User: What is the starting design, and how does it sit on its target?

Advisor: It is an antibody Fv against ferrous iron transport protein A from Coriobacteriales, possibly just one domain of it.

Target: MEAVREKRGVRRGGPSVPAMPLSMAKVGEIVTVQAVKGGERVVRHLATLGFVEGAAVRVVGQAVSGTVAQVMGTRLALDKATARRVLCAPGA

Starting design: VH: EVQLVESGGGLVQPGGSLRLSCAASEFTFDDYGMSWVRQAPGKGLEWVSVIYRSGFTYYADSVKGRFTISRDSSKNTLYLQMNSLRAEDTAVYYCARNEIPPRLAYWGQGTLVTVSS VL: DIQMTQPPSPLFASVGDRVTITCRASQSVLGFLAWYQQKPGKAPKLLIYKASSLQSGVPSRFSGSGSETEFTLTISSLQPDDFATYYCQQLSSRSMTFGQGTKVEIK

This is the structural model for those sequences.
């Protein structure tokens, strides 16, 4: 079986731009993904949904239950815990 | 200053294989995603592939299934494995560092791949 | 994939001219658009990112504007060093597509 590991969890380091959880972004705001917090499986899963560093995300809705975001042309609903894992820079 | 140096280009027959390298220095390699961009002689720029910090990859449709992007953090080197090469893959291949906000601010000088009988 | 369309090359201009190059996207790129300059035998040089932000070290005669699907690069007073090919690139999707390029040539 393929046993090679080519991945790492996304580190907190990198550019010194302020970051906030996607769950704290305002409705209508366009933000830029800085990093995704979590282990390899969480990071990879969110990457398949479009949450990779540099991705443009429009916040469509915020509720107690989670965040509706548009990324890579697709609207997605993320529960609160998942949305907190996506660290974003504010829009311009 | 960020430095990117491509190597491994050359002449190869259709159906052959070639591996390109991009040696990176003067920055923390693992903190950035990386891209390959190519340019056929006399033609425009074509994005080829990206690898993100997470290891997630994506490919242009024209190379999907034939090309593999990878990196070796211990050597600070980005790779492009090119299999089943075709004449239309003839181009100068550039590596570039992905920035946030999104842009390609740092480029290598390119390496020429010629696919010809 | 998002298609990026630039006007046909070449665009003829004289030193001192105001030059405007357009780029149209097939769908919104959320302002995530970059402009590059390329001279023969050289790697592209980044000029503008996020549609209107000037990259460090780029002369202020270069500016960018636009939103959603329509973008422009403006050179306020063309200099001899500015005869080159200019590319737009969208970076709002996984497929980071370029326009075909617009060559600015001496009139």
């Amino acid at each position: 079986m393929e046993a090679v590991r080519e991945k790492r969890g996304v580190r907190r380091g990198g550019p010194s731009v302020p970051a906030m959880p996607l769950s704290m972004a305002k409705v209508g705001e366009i933000v830029t993904v800085q990093a995704v917090k979590g282990g390899e499986r969480v990071v990879r899963h969110l990457a398949t949904l479009g949450f990779v560093e540099g991705a443009a995300v429009r916040v469509v809705g915020q509720a107690v239950s989670g965040t509706v975001a548009q990324v890579m042309g697709t609207r997605l609903a993320l529960d609160k815990a998942t949305a907190r894992r996506v660290l974003c820079a504010p829009g311009a | 200053e960020v430095q990117l140096v491509e190597s491994g280009g050359g002449l190869v027959q259709p159906g052959g294989s070639l591996r390109l390298s991009c040696a990176a220095s003067e920055f923390t390699f693992d903190d950035y995603g990386m891209s390959w961009v190519r340019q056929a002689p006399g033609k425009g720029l074509e994005w080829v592939s990206v690898i993100y910090r997470s290891g997630f990859t994506y490919y242009a449709d024209s190379v999907k299934g034939r090309f593999t992007i990878s990196r070796d953090s211990s050597k600070n080197t980005l790779y492009l494995q090119m299999n089943s090469l075709r004449a239309e893959d003839t181009a100068v291949y550039y590596c570039a560092r992905n920035e946030i906000p999104p842009r390609l601010a740092y480029w290598g000088q390119g390496t020429l791949v010629t696919v010809s009988s | 994939d998002i298609q990026m369309t630039q006007p046909p090359s070449p665009l003829f201009a004289s030193v001192g001219d105001r030059v405007t190059i357009t780029c149209r996207a097939s769908q919104s790129v959320l302002g995530f658009l970059a402009w590059y300059q390329q001279k023969p035998g050289k790697a592209p040089k980044l000029l503008i990112y996020k549609a209107s932000s000037l990259q460090s070290g780029v002369p202020s005669r270069f500016s960018g504007s636009g939103s959603e699907t329509e973008f422009t690069l403006t050179i306020s007073s063309l200099q001899p060093d500015d005869f080159a090919t200019y590319y737009c690139q969208q970076l709002s999707s996984r497929s980071m597509t370029f326009g075909q390029g617009t060559k600015v040539e001496i009139k």

Structures and outcomes here come from computation, with nothing measured experimentally. Numbering is sequential along each chain; H: and L: mark the heavy and light chains, and unprefixed residues are the target's.

In CDR-H2, H:Tyr52 lies against Val52 and Glu53, H:Arg53 forms a salt bridge with Glu53, and H:Phe56 covers Ala47 and Thr48. In CDR-H3, H:Ile100 meets Gln34 and Glu53, and H:Pro102 meets Gly54. L:Leu30 and L:Phe32 of CDR-L1 rest on the strands at Ile30, Thr32 and Ala56, while L:Arg94 of CDR-L3 reaches Thr48 and Met72.

User: What does H:p.Ile100Leu do?

Advisor: It is expected to enhance affinity, so this candidate becomes the template, the best design so far. Leucine only grazes Gln34 and Glu53, where isoleucine packed. However, the pose shifts: H:Pro102 reaches Thr32, L:Leu30 reaches Arg58, and framework L:Glu68 forms a salt bridge with Arg58. The benefit probably comes from this repositioning.

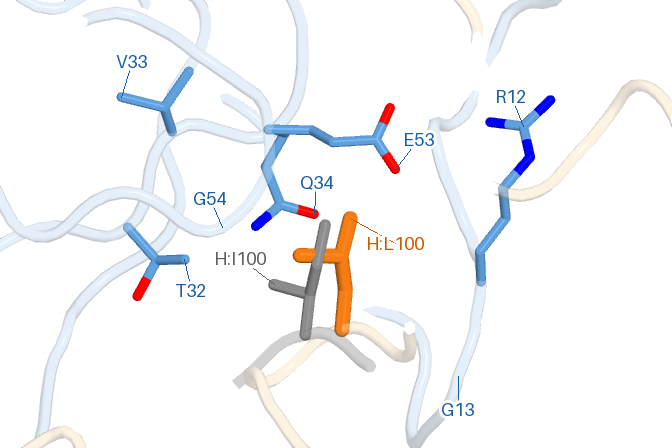
H:p.Ile100Leu near Gln34 and Glu53, with the old side chain gray, the new one orange and target residues blue. Dashes in these pictures mark polar contacts in a single prediction; the text follows the consensus of the predictions, so the two can differ.

User: And H:p.Tyr52Phe with L:p.Phe32Ala?

Advisor: The pair comes out ahead in the prediction and is carried forward. H:Phe52 holds Val52 and Glu53 without the hydroxyl. L:Ala32 gives up the ring's packing on Ile30, Thr32 and Ala56, while L:Ser93 gains a hydrogen bond to the Gly50 backbone. Neither substitution can be credited separately.

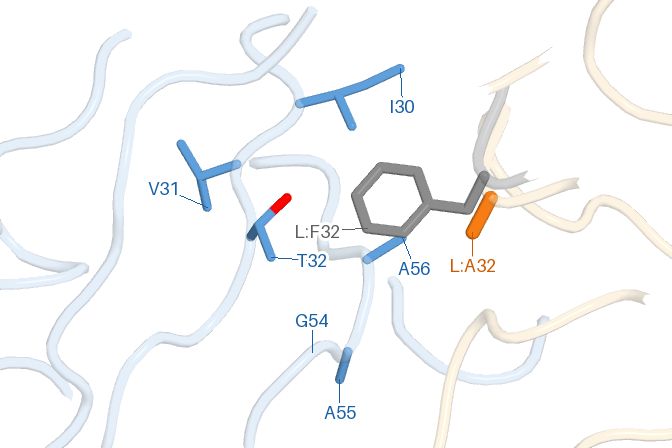
L:p.Phe32Ala beside Ile30, Thr32 and Ala56.

User: How does L:p.Ser92Leu fare?

Advisor: It is inferior by the score. This CDR-L3 position keeps its backbone hydrogen bond with Ala56 and adds contact with Met72. The contacts do not explain the loss, though the larger side chain may fit poorly.

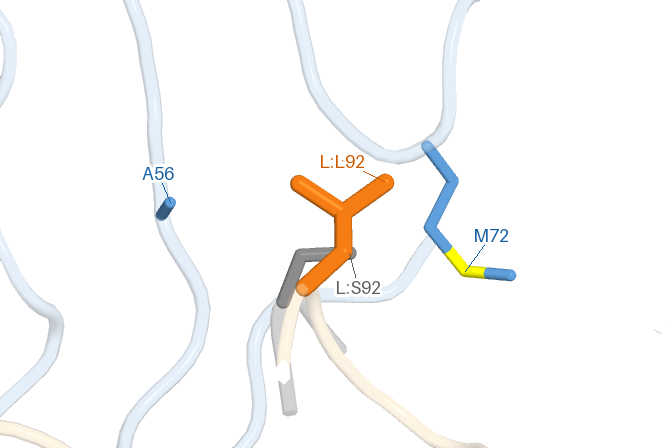
L:p.Ser92Leu with Ala56 and Met72.

User: What about H:p.Ser54Glu in CDR-H2?

Advisor: That gives a large predicted loss. Both side chains merely brush Val43 and Glu53. Placing a negative charge near Glu53 is a plausible cause.

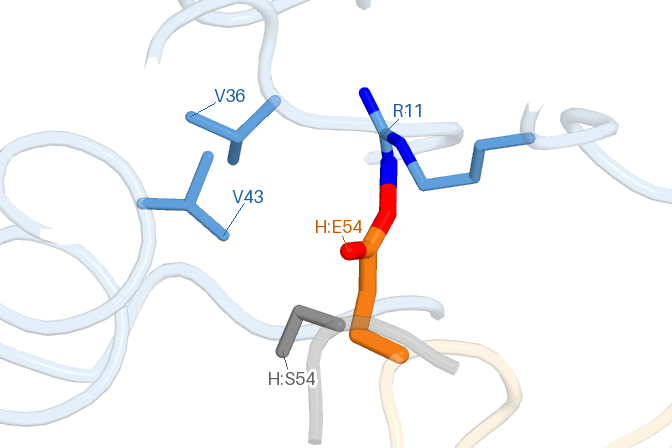
H:p.Ser54Glu with Arg11, Val36 and Val43.

User: Suppose H:p.Phe52Tyr is combined with H:p.Leu100Gly?

Advisor: The candidate comes out behind in the prediction. Tyrosine keeps the ring's partners. H:Gly100 trades leucine's light contacts around Gln34 for a backbone hydrogen bond with Gly13, and neighbouring loops also engage Arg12 to Gly14. These additions apparently do not compensate, but either substitution could be responsible.

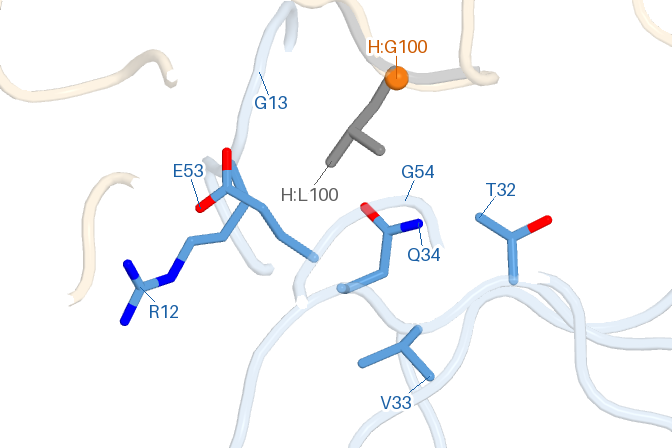
H:p.Leu100Gly with Gly13, Gln34 and Glu53.

User: And H:p.Phe52Leu with L:p.Leu30Asn?

Advisor: They are expected to reduce affinity sharply, and no reliable binding arrangement emerges. In the template, H:Phe52 covers Val52 and Glu53, and L:Leu30 nestles among Ile30, Ala56, Val57 and Arg58. Losing the ring or making the leucine site polar could each be costly.

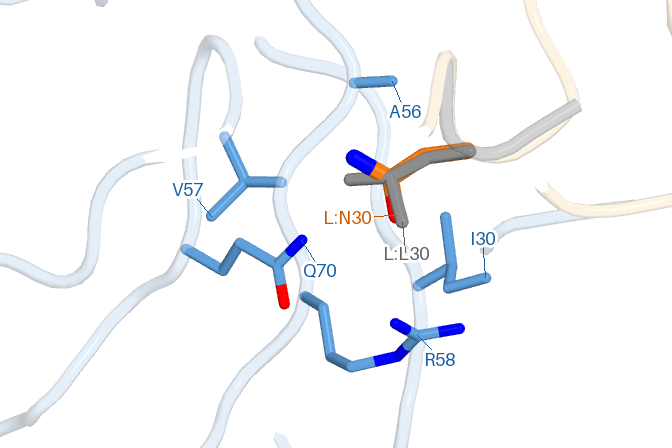
L:p.Leu30Asn, overlaid on the earlier design's pose, near Ile30, Ala56 and Arg58.

User: What happens with H:p.Phe52Met and L:p.Ser92Ala?

Advisor: This pair is far inferior by the score. Methionine still meets Val52 and Glu53, but L:Ala92 lacks the backbone bond with Ala56. Hydrogen bonds from H:Gly33 to Glu53 and L:Ser93 to Gly50 also vanish, although H:Ser54 gains one to Glu53. The pairing leaves the cause unresolved.

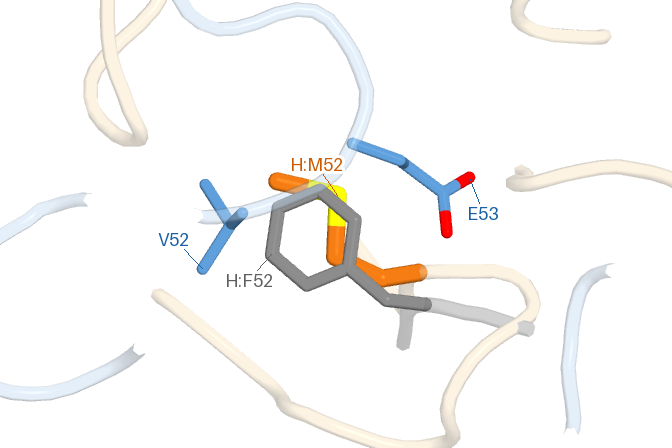
H:p.Phe52Met against Val52 and Glu53.

User: Does L:p.Ser93Asn change anything?

Advisor: It is about level in the prediction, so serine stays. Asparagine retains Met72 but drops the bond to Gly50, and H:Phe56 loses Arg44. Those contacts seem dispensable here.

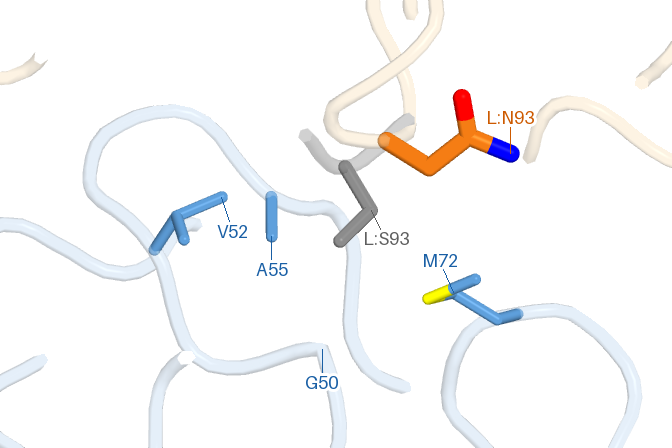
L:p.Ser93Asn with Gly50 and Met72.

User: How about L:p.Leu30Ile?

Advisor: The result is a large predicted loss, with no dependable pose. Isoleucine matches leucine in size and hydrophobicity but branches nearer the backbone, suggesting that the patch from Ile30 to Arg58 is selective about shape.

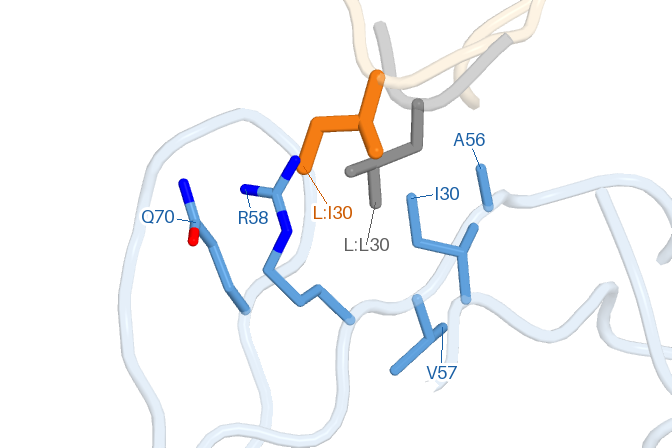
L:p.Leu30Ile near Ile30, Ala56, Val57 and Arg58.

User: And L:p.Leu30Trp?

Advisor: It comes out far behind in the prediction, again without a trustworthy pose. The broad indole ring may not fit where leucine does.

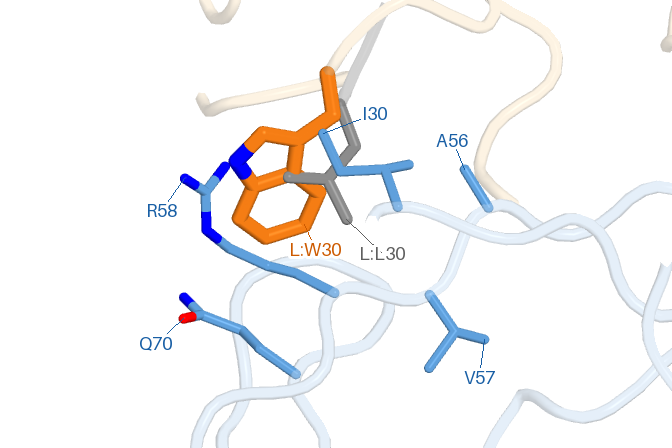
L:p.Leu30Trp with Ile30, Ala56 and Arg58.

User: What does H:p.Leu100Met do?

Advisor: It brings a predicted gain and joins the template. Where leucine only skimmed the surface, methionine packs against Gln34 and Gly54. Its flexible, unbranched side chain probably settles more closely there.

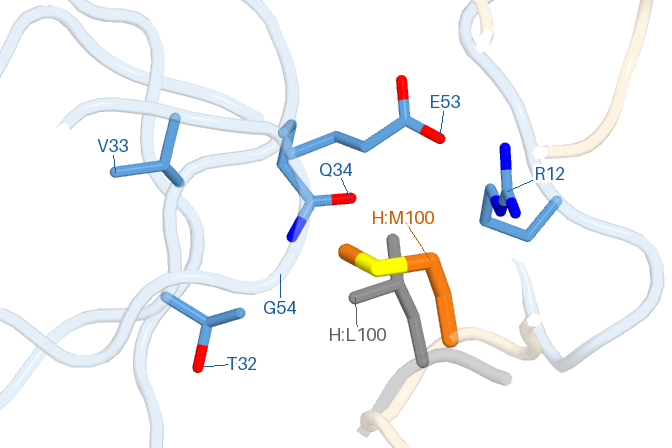
H:p.Leu100Met with Gln34, Glu53 and Gly54.

User: How does H:p.Gly33Arg in CDR-H1 compare?

Advisor: It is expected to reduce affinity. Arginine lies against Glu53 and hydrogen-bonds to its backbone, far more contact than glycine had. However, H:Arg53 loses its own backbone bond to Glu53, so the newcomer may disturb an existing interaction.

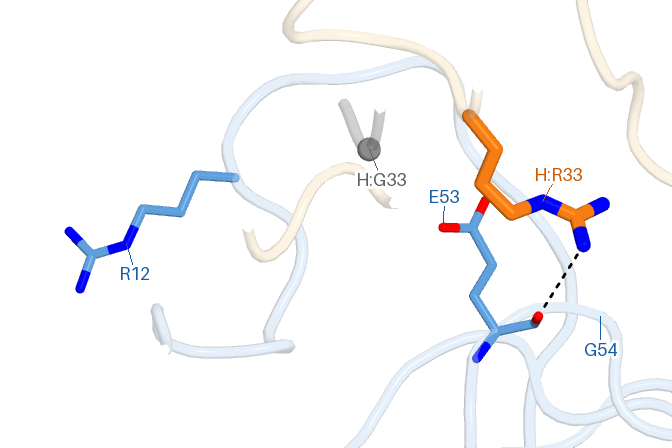
H:p.Gly33Arg with Arg12, Glu53 and Gly54.

User: And H:p.Arg53Ile?

Advisor: That candidate is markedly inferior by the score. Isoleucine keeps the packing and backbone bond with Glu53 and removes a positive charge near Arg12. Yet the pose moves, with H:Phe56 leaving Val52 for Val43 and H:Tyr58 taking over Val52. Arginine may help hold the arrangement despite the nearby like charge.

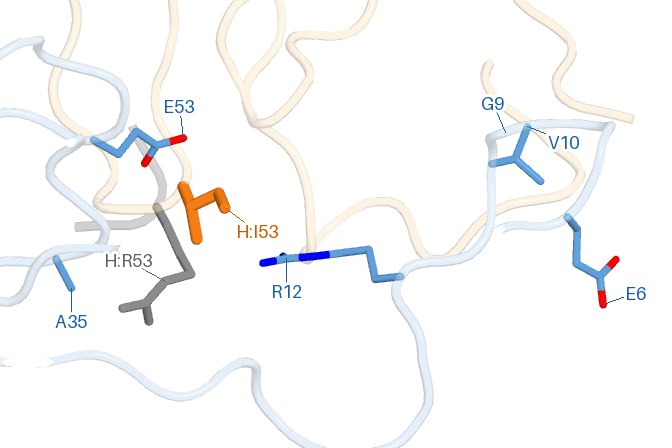
H:p.Arg53Ile with Arg12 and Glu53.

User: What about H:p.Tyr32Arg with L:p.Leu30Glu?

Advisor: Together they produce a large predicted loss and no credible pose. H:Tyr32 only brushes Glu53 in the template, whereas L:Leu30 fills a mostly nonpolar patch. A charge there seems unfavorable, though the arginine could also contribute.

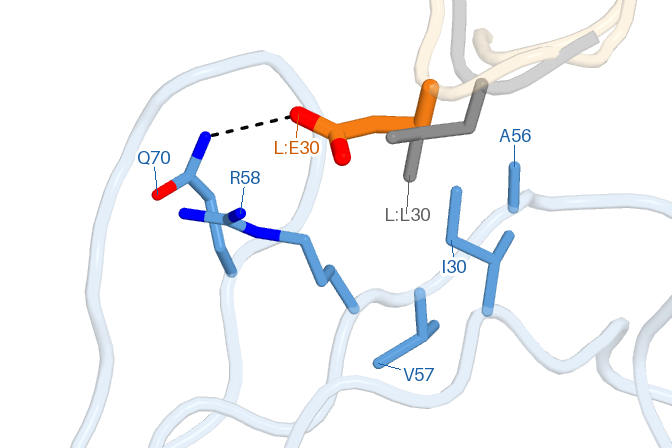
L:p.Leu30Glu near Ile30, Val57 and Arg58.

User: How does L:p.Leu30Val fare?

Advisor: It falls far behind in the prediction, and its placement is uncertain. Valine is shorter and branched like isoleucine, so it may fail to reproduce leucine's fit against the strands.

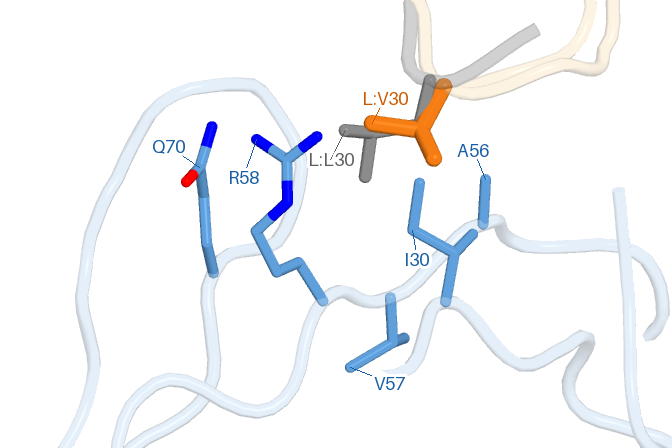
L:p.Leu30Val, overlaid on the earlier design's pose, beside Ile30, Ala56 and Arg58.

User: And H:p.Tyr32Phe with L:p.Ser92Asn?

Advisor: The combination is expected to reduce affinity greatly. H:Phe32 makes no consistent target contact. L:Asn92 bonds to the Ala56 backbone through its side chain, replacing the backbone-to-backbone link. The pose shifts, and H:Phe56 again yields Val52 to H:Tyr58.

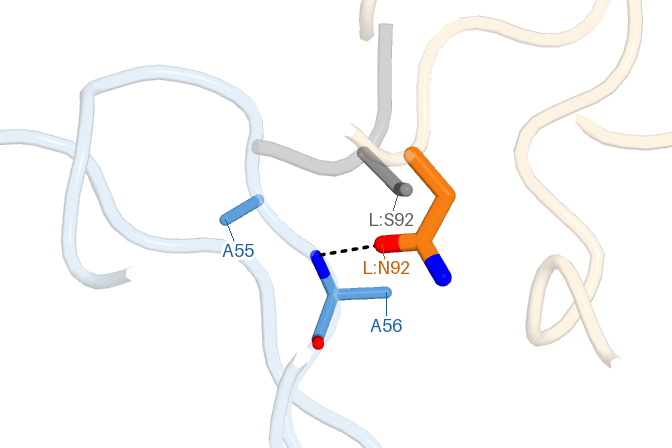
L:p.Ser92Asn, from the paired candidate, with Ala55 and Ala56.

User: What does L:p.Ser92Asn do alone?

Advisor: It too is far inferior by the score. The same exchange of hydrogen bonds occurs, with added packing on Ala56, and H:Phe56 again leaves Val52. Asparagine alone thus suffices for a large loss, perhaps by upsetting how the loop lies against the strand.

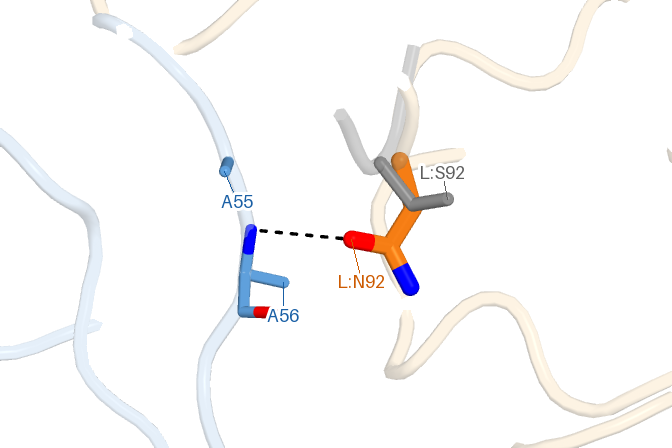
L:p.Ser92Asn alone, with Ala55 and Ala56.

User: Which design is best overall?

Advisor: The template carrying H:p.Tyr52Phe, H:p.Ile100Met and L:p.Phe32Ala comes out far ahead of the start in the prediction, with a confidently modelled interface.

Final design: VH: EVQLVESGGGLVQPGGSLRLSCAASEFTFDDYGMSWVRQAPGKGLEWVSVIFRSGFTYYADSVKGRFTISRDSSKNTLYLQMNSLRAEDTAVYYCARNEMPPRLAYWGQGTLVTVSS VL: DIQMTQPPSPLFASVGDRVTITCRASQSVLGALAWYQQKPGKAPKLLIYKASSLQSGVPSRFSGSGSETEFTLTISSLQPDDFATYYCQQLSSRSMTFGQGTKVEIK

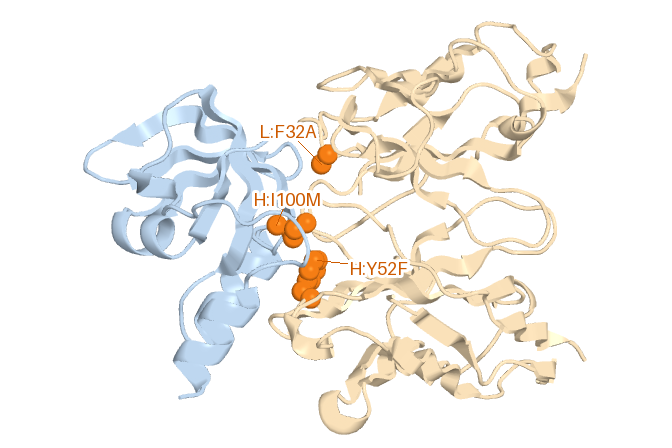
The whole final complex, with the target pale blue, the binder pale orange and side chains differing from the start as orange spheres.

User: What does this target want from a binder?

Advisor: The predictions favor leucine at L:30 against Ile30, Ala56, Val57 and Arg58; every replacement, alone or paired, leaves the pose uncertain. They favor serine at L:92, backbone-bonded to Ala56, and flexible, nonpolar methionine at H:100 over Gln34 and Gly54. Around Glu53 they favor arginine at H:53 and phenylalanine at H:52, although the latter, like alanine at L:32, is assessed only in combinations.

H:Phe56, H:Pro102, L:Arg94 and the L:Glu68 salt bridge with Arg58 complete the modelled interface but are never varied. L:93 tolerates asparagine. The predictions argue against glutamate at H:54, arginine at H:33, isoleucine at H:53, larger side chains at L:92, and any departure from leucine's shape at L:30.